Scientist: The target is an HPr domain-containing protein from Bacillota.

Target sequence: MCSIMIQLHSIKELHSFIDIINEYPGSYEIAKGSYAVNAKSLMTLLSLDLSKPFKLIISSENADEVLNKIQPFILHE

Starting binder: NNLEKKFIRLLRKNQRRNPKALSRKLLRYLFRLFREDGLLDLFAGFLEVFAEFNPDRRKDYREIKKAVENGEDKKVEELIDKYFQ

All structures and binding outcomes here are computational estimates, and none has been measured.

Is this binder improved by N14E?

Colleague: It appears so, with a large gain in predicted binding. In the binder's first helix, N14 only grazes target S41, L42 and M43. Glutamate hydrogen bonds to S41 and to the backbone of L42 and M43, while binder L26 gains contact with target S47. L42 and M43 begin a target helix, where exposed backbone NH groups probably suit a carboxylate. This variant becomes the parent sequence, the one the next change is made on.

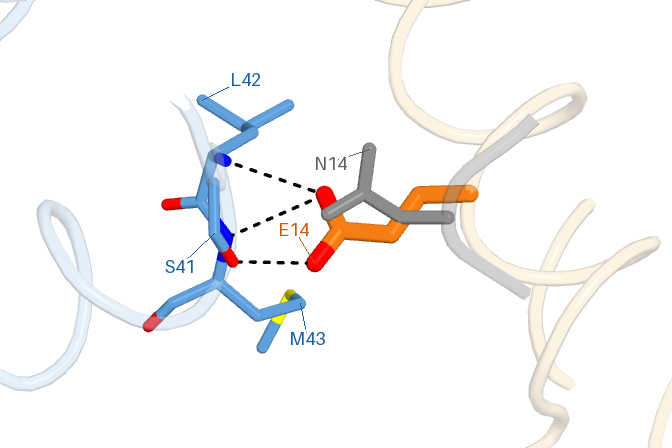
N14E beside target S41, L42 and M43, with the old side chain gray, the new one orange and the target residues blue. The close-ups each come from a single predicted structure, whose polar contacts are dashed; only those that persist from model to model count as bonds in the text.

Scientist: Up, down or flat: how does Y29V affect binding?

Colleague: Down, by the prediction. Y29, in the binder's second helix, hydrogen bonds to the backbone of target L48. Valine is short, has no polar group to offer, and makes no lasting contact with the target. The parent sequence keeps Y29.

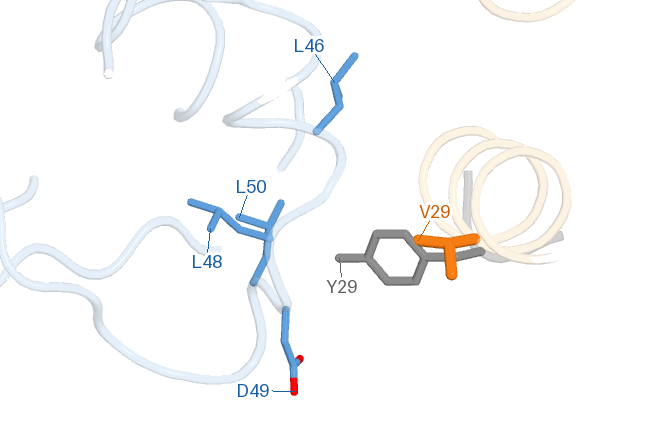
Y29V beside target L46, L48, D49 and L50.

Scientist: After E14M, does binding go down?

Colleague: Yes, predicted binding falls sharply, so E14 stays. The variant has no reliable bound structure to inspect. Methionine has similar reach to glutamate, but presumably cannot replace its hydrogen bonds to target S41 and the neighboring backbone.

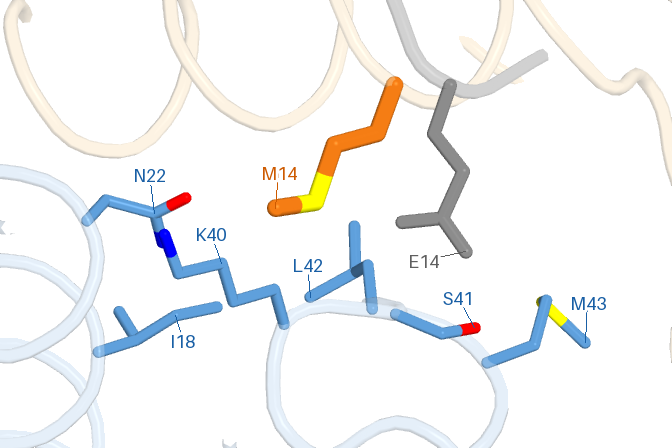
E14M with target residues including K40, S41, L42 and M43.

Scientist: Does the Y29H variant hold on to the target more tightly?

Colleague: Seemingly yes, its predicted grip is much tighter. Where tyrosine bonds to the backbone of target L48 alone, histidine bonds to the backbone of both L46 and L48 and rests against S47. Its smaller ring, with two nitrogens, seems a better match for this stretch. Binder F7 loses contact with target L14, but H29 joins E14 in the parent sequence.

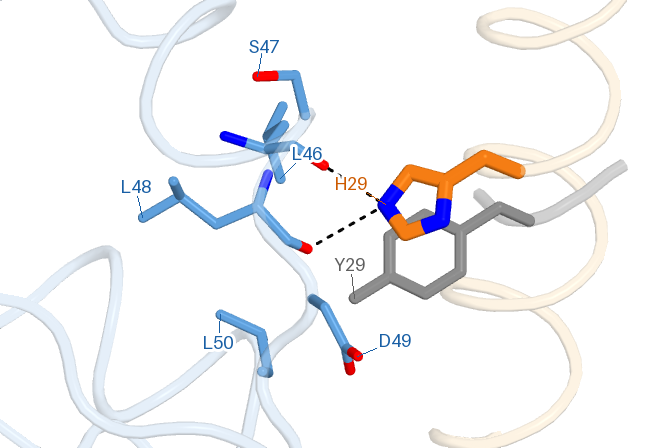
Y29H beside target L46, S47, L48, D49 and L50.

Scientist: Is the E14S variant a stronger binder than the parent sequence?

Colleague: No, it is predicted to be weaker and is set aside. In the current parent, E14 hydrogen bonds to target S41 and the backbone of L42. Serine is polar but probably too short for that, and only brushes target M43. Binder L11 also loses contact with M43, and binder F46 with target L42.

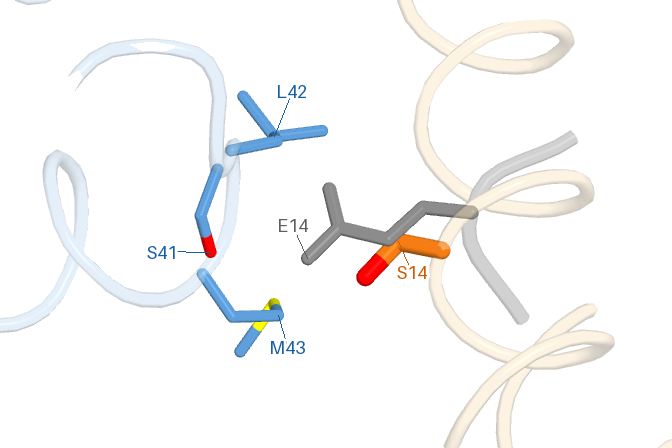
E14S beside target S41, L42 and M43.

Scientist: Does Q15S make the binder bind better?

Colleague: No, predicted binding stays about the same. Q15, in the first helix, hardly reaches target M43, and serine has no consistent contact, so there seems little to lose. The parent sequence keeps Q15.

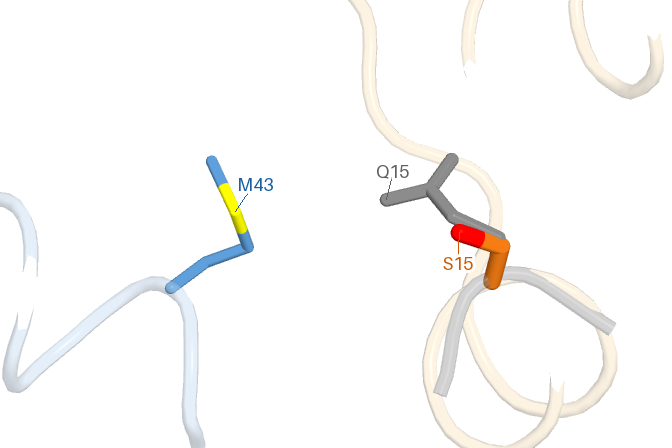
Q15S beside target M43.

Scientist: Is the binder improved by H29F?

Colleague: It appears not; predicted binding is much worse, and H29 stays. The variant cannot be placed on the target with confidence. Phenylalanine keeps a ring but cannot form histidine's hydrogen bonds to the backbone of target L46 and L48. Together with the valine and tyrosine results, this suggests the position needs a hydrogen bonding group.

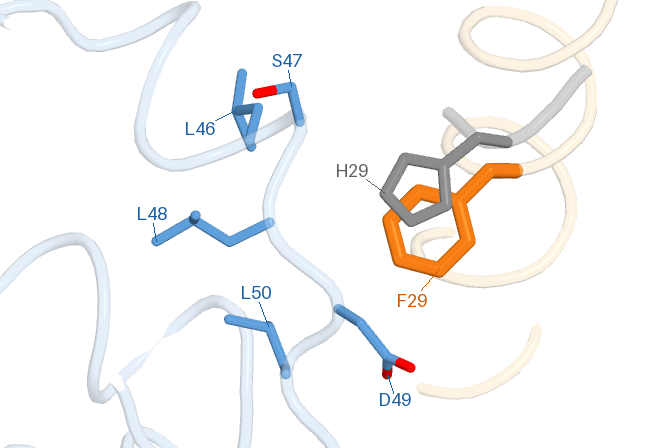
H29F with target L46, S47, L48, D49 and L50.

Scientist: Does E14T send binding up or down, or leave it flat?

Colleague: Down, in the prediction, so it is not kept. Threonine just skims target L42 and loses glutamate's hydrogen bonds. As with serine, binder L11 parts from target M43 and binder F46 from target L42. A hydroxyl on a short side chain seems a poor substitute for the carboxylate.

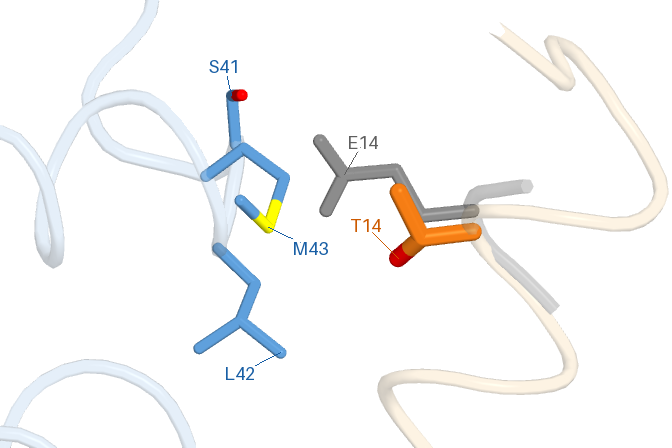
E14T beside target S41, L42 and M43.

Scientist: With F7V and E14W together, does binding go down?

Colleague: Yes, it is predicted to drop steeply, and neither change is kept. In the parent, binder F7 lies against target I11, H15 and L42, but the variant has no dependable bound arrangement. Valine may leave a gap, and bulky tryptophan may fit badly where glutamate bonds to target S41 and L42. The loss cannot be assigned to either change alone.

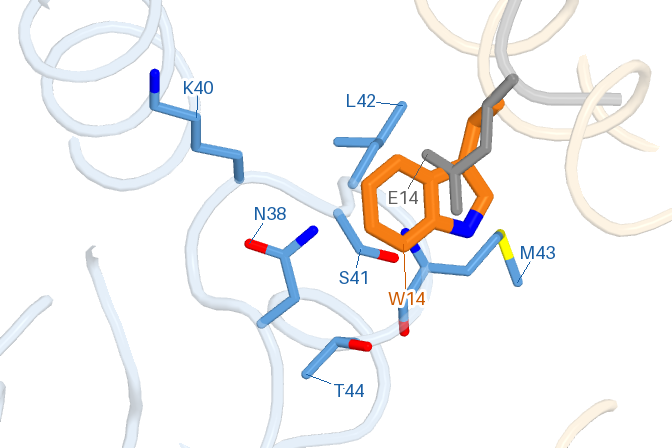
E14W, with the variant laid onto the earlier design's pose, near target N38, K40, S41, L42, M43 and T44.

Scientist: Does the D37I variant grip the target more tightly?

Colleague: Seemingly not; its modelled grip loosens greatly, so D37 stays. This aspartate in the second helix touches target S10 and I11 and hydrogen bonds to the I11 backbone, apparently capping a helix much as E14 does. Isoleucine keeps only the packing against I11.

Contacts also shift elsewhere. Binder H29 loses its bond to target L48, and binder L11 and L33 lose target L42 and I11, respectively. New contacts from binder F7 to target L14 and binder L22 to target M43 do not appear to compensate.

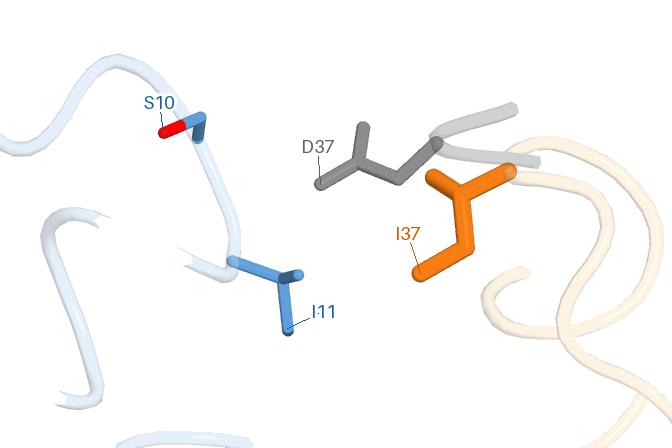
D37I beside target S10 and I11.

Scientist: Is the F34V variant stronger than the parent sequence?

Colleague: No, it is predicted to be far weaker. F34, in the second helix, spans target I11 and L46, whereas valine reaches only I11. Binder F46 also loses target L42, although binder F7 gains target L14. The large ring probably fills the space between two hydrophobic patches, and it stays.

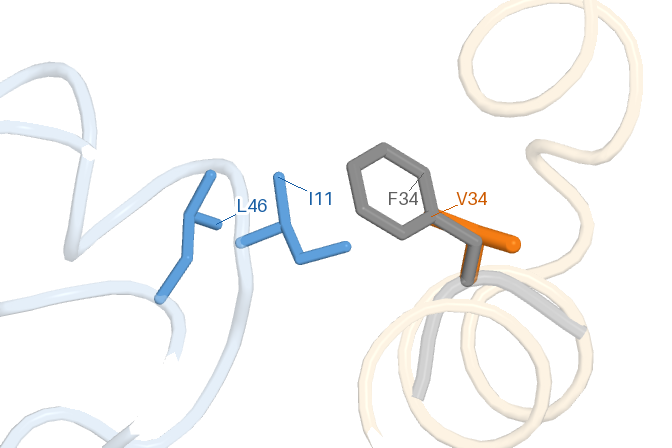
F34V beside target I11 and L46.

Scientist: Does E14R make it bind better?

Colleague: No, computed binding is much worse, and E14 is retained. Arginine still hydrogen bonds to target S41, but its backbone bond goes to K40 instead of L42, and binder L11 and F46 both lose target L42. A bond to S41 is apparently not enough. A positive hydrogen bond donor probably suits the start of a helix poorly.

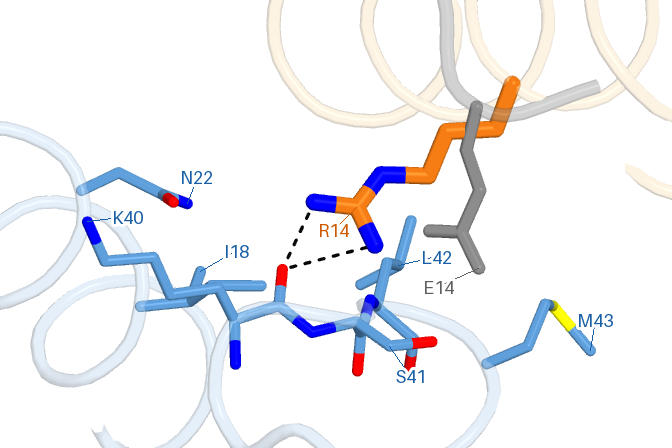
E14R with target residues including K40, S41, L42 and M43.

Scientist: Is the binder improved by E14L?

Colleague: It appears not; predicted binding worsens greatly, so the parent sequence stands. No trustworthy complex emerges to show the contacts. Like methionine, leucine puts a nonpolar side chain where target S41 and the adjacent backbone seem to need a hydrogen bond acceptor.

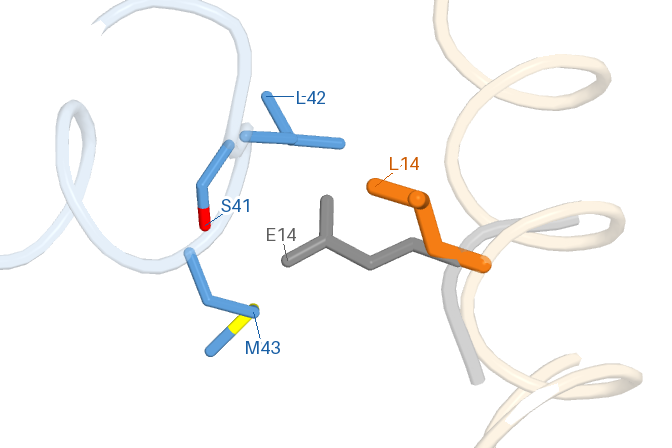
E14L with target S41, L42 and M43.

Scientist: Up, down or flat for L33K?

Colleague: Predicted binding goes down. L33, in the second helix, nestles against target I11 and L50. Lysine keeps I11 and adds a hydrogen bond to the backbone of target H9, but gives up L50, while binder H29 loses contact with target S47. The new bond seems not to repay the lost packing, and L33 stays.

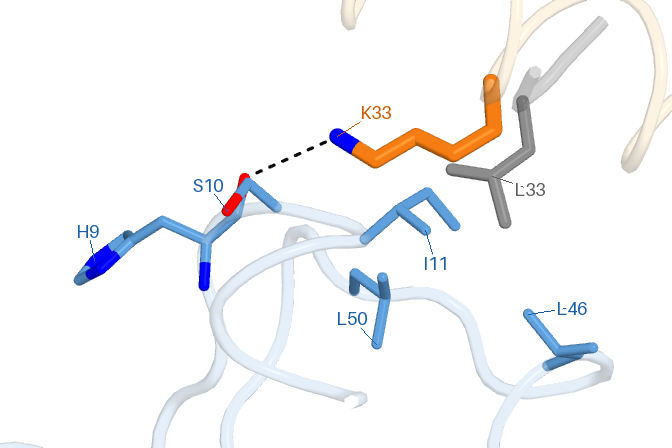
L33K beside target H9, S10, I11, L46 and L50.

Scientist: After L3E and E36R together, does binding go down?

Colleague: No, it is predicted to go up, and both changes enter the parent sequence. In the second helix, E36 has no stable contact, whereas arginine reaches the backbone of target H9 with a hydrogen bond. In the first helix, L3 touches target H15, while glutamate loses that contact and sits near the like charge of target D19. The arginine contact looks the more favorable, but no variant separates the changes, so neither can take the credit.

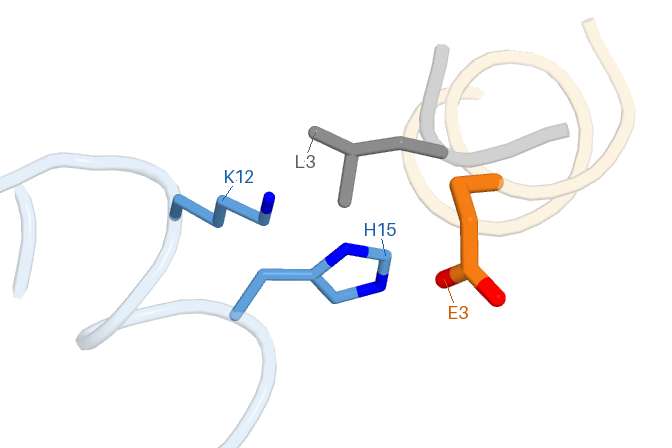
L3E beside target K12 and H15.

Scientist: Does the F7I variant hold on more tightly?

Colleague: Seemingly not; its predicted grip stays similar, and the parent sequence keeps F7. Isoleucine retains target H15 but loses I11 and L42, while binder E3 gains a hydrogen bond to H15. That might offset the lost packing, though the contacts do not settle why so little changes.

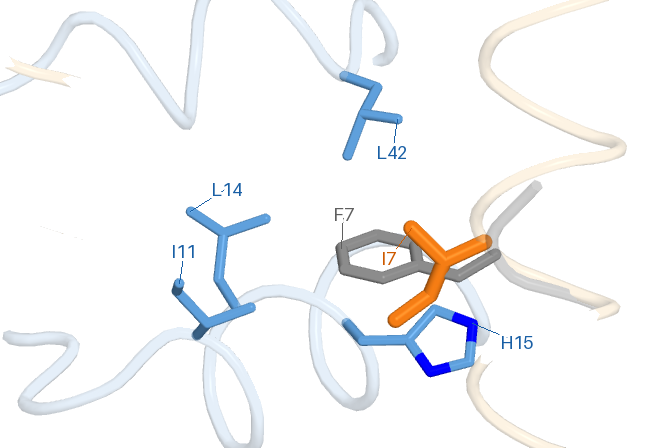
F7I beside target I11, L14, H15 and L42.

Scientist: Is the variant with L11Q and R36F a stronger binder than the parent sequence?

Colleague: No, it is predicted to be much weaker, and neither change is kept. Its placement on the target is uncertain. Glutamine puts a polar group where L11, in the first helix, meets hydrophobic target L42 and M43, and phenylalanine cannot make arginine's bond to target H9. Either or both could be responsible.

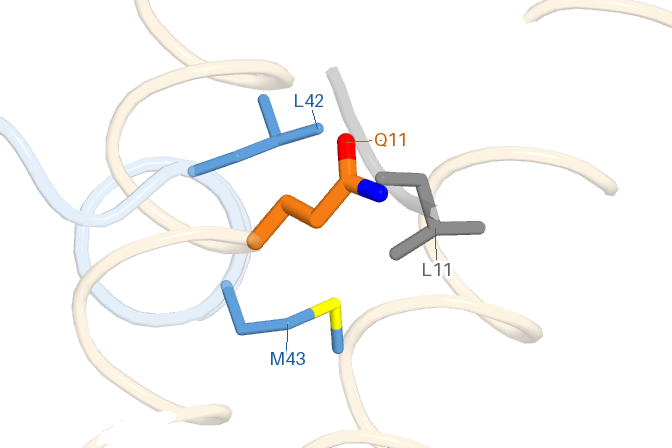
L11Q, with the variant laid onto the earlier design's pose, near target L42 and M43.

Scientist: Which design ranks best overall?

Colleague: The one carrying L3E, N14E, Y29H and E36R. Its predicted binding is far better than that of the starting binder, and its interface is modelled with confidence.

Final sequence: NNEEKKFIRLLRKEQRRNPKALSRKLLRHLFRLFRRDGLLDLFAGFLEVFAEFNPDRRKDYREIKKAVENGEDKKVEELIDKYFQ

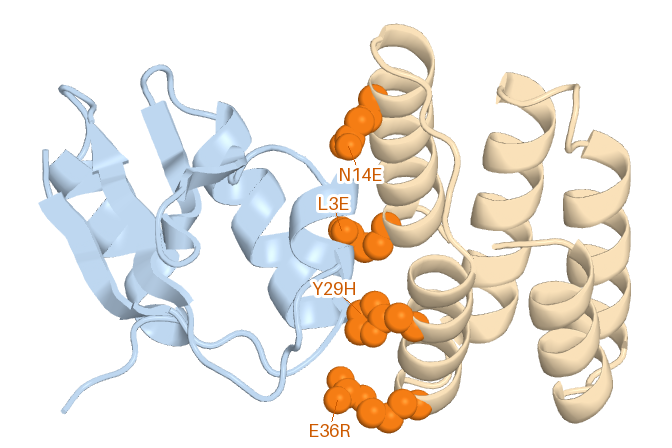
The whole final complex, with the target pale blue, the binder pale orange and the side chains that differ from the start as orange spheres.

Scientist: What does this target want from a binder?

Colleague: The predictions favor polar side chains that reach its exposed backbone. At binder position 14, glutamate beats everything else tried, probably because it has both the length and the charge for the helix start beside target S41. At binder position 29, histidine is preferred for the backbone of target L46 and L48, ahead of tyrosine. At binder position 37, aspartate bonds to the backbone of target I11 and fares far better than isoleucine.

Between those sites, the predictions favor hydrophobic packing, with a large ring at binder position 34 across target I11 and L46, and leucine at 33 against target I11 and L50. Binder L10, L11, L30, F46 and F50 cover the patch around target L42, M43 and L46, and binder K6 forms a salt bridge with target D19, though none of these is varied alone. Binder E3 and R36 are favored as a pair, while position 7 tolerates isoleucine and position 15 serine.

In the binder, the predictions argue against nonpolar side chains at 14, 29 and 37, short polar ones or arginine at 14, lysine at 33, and shrinking the ring at 34 to valine.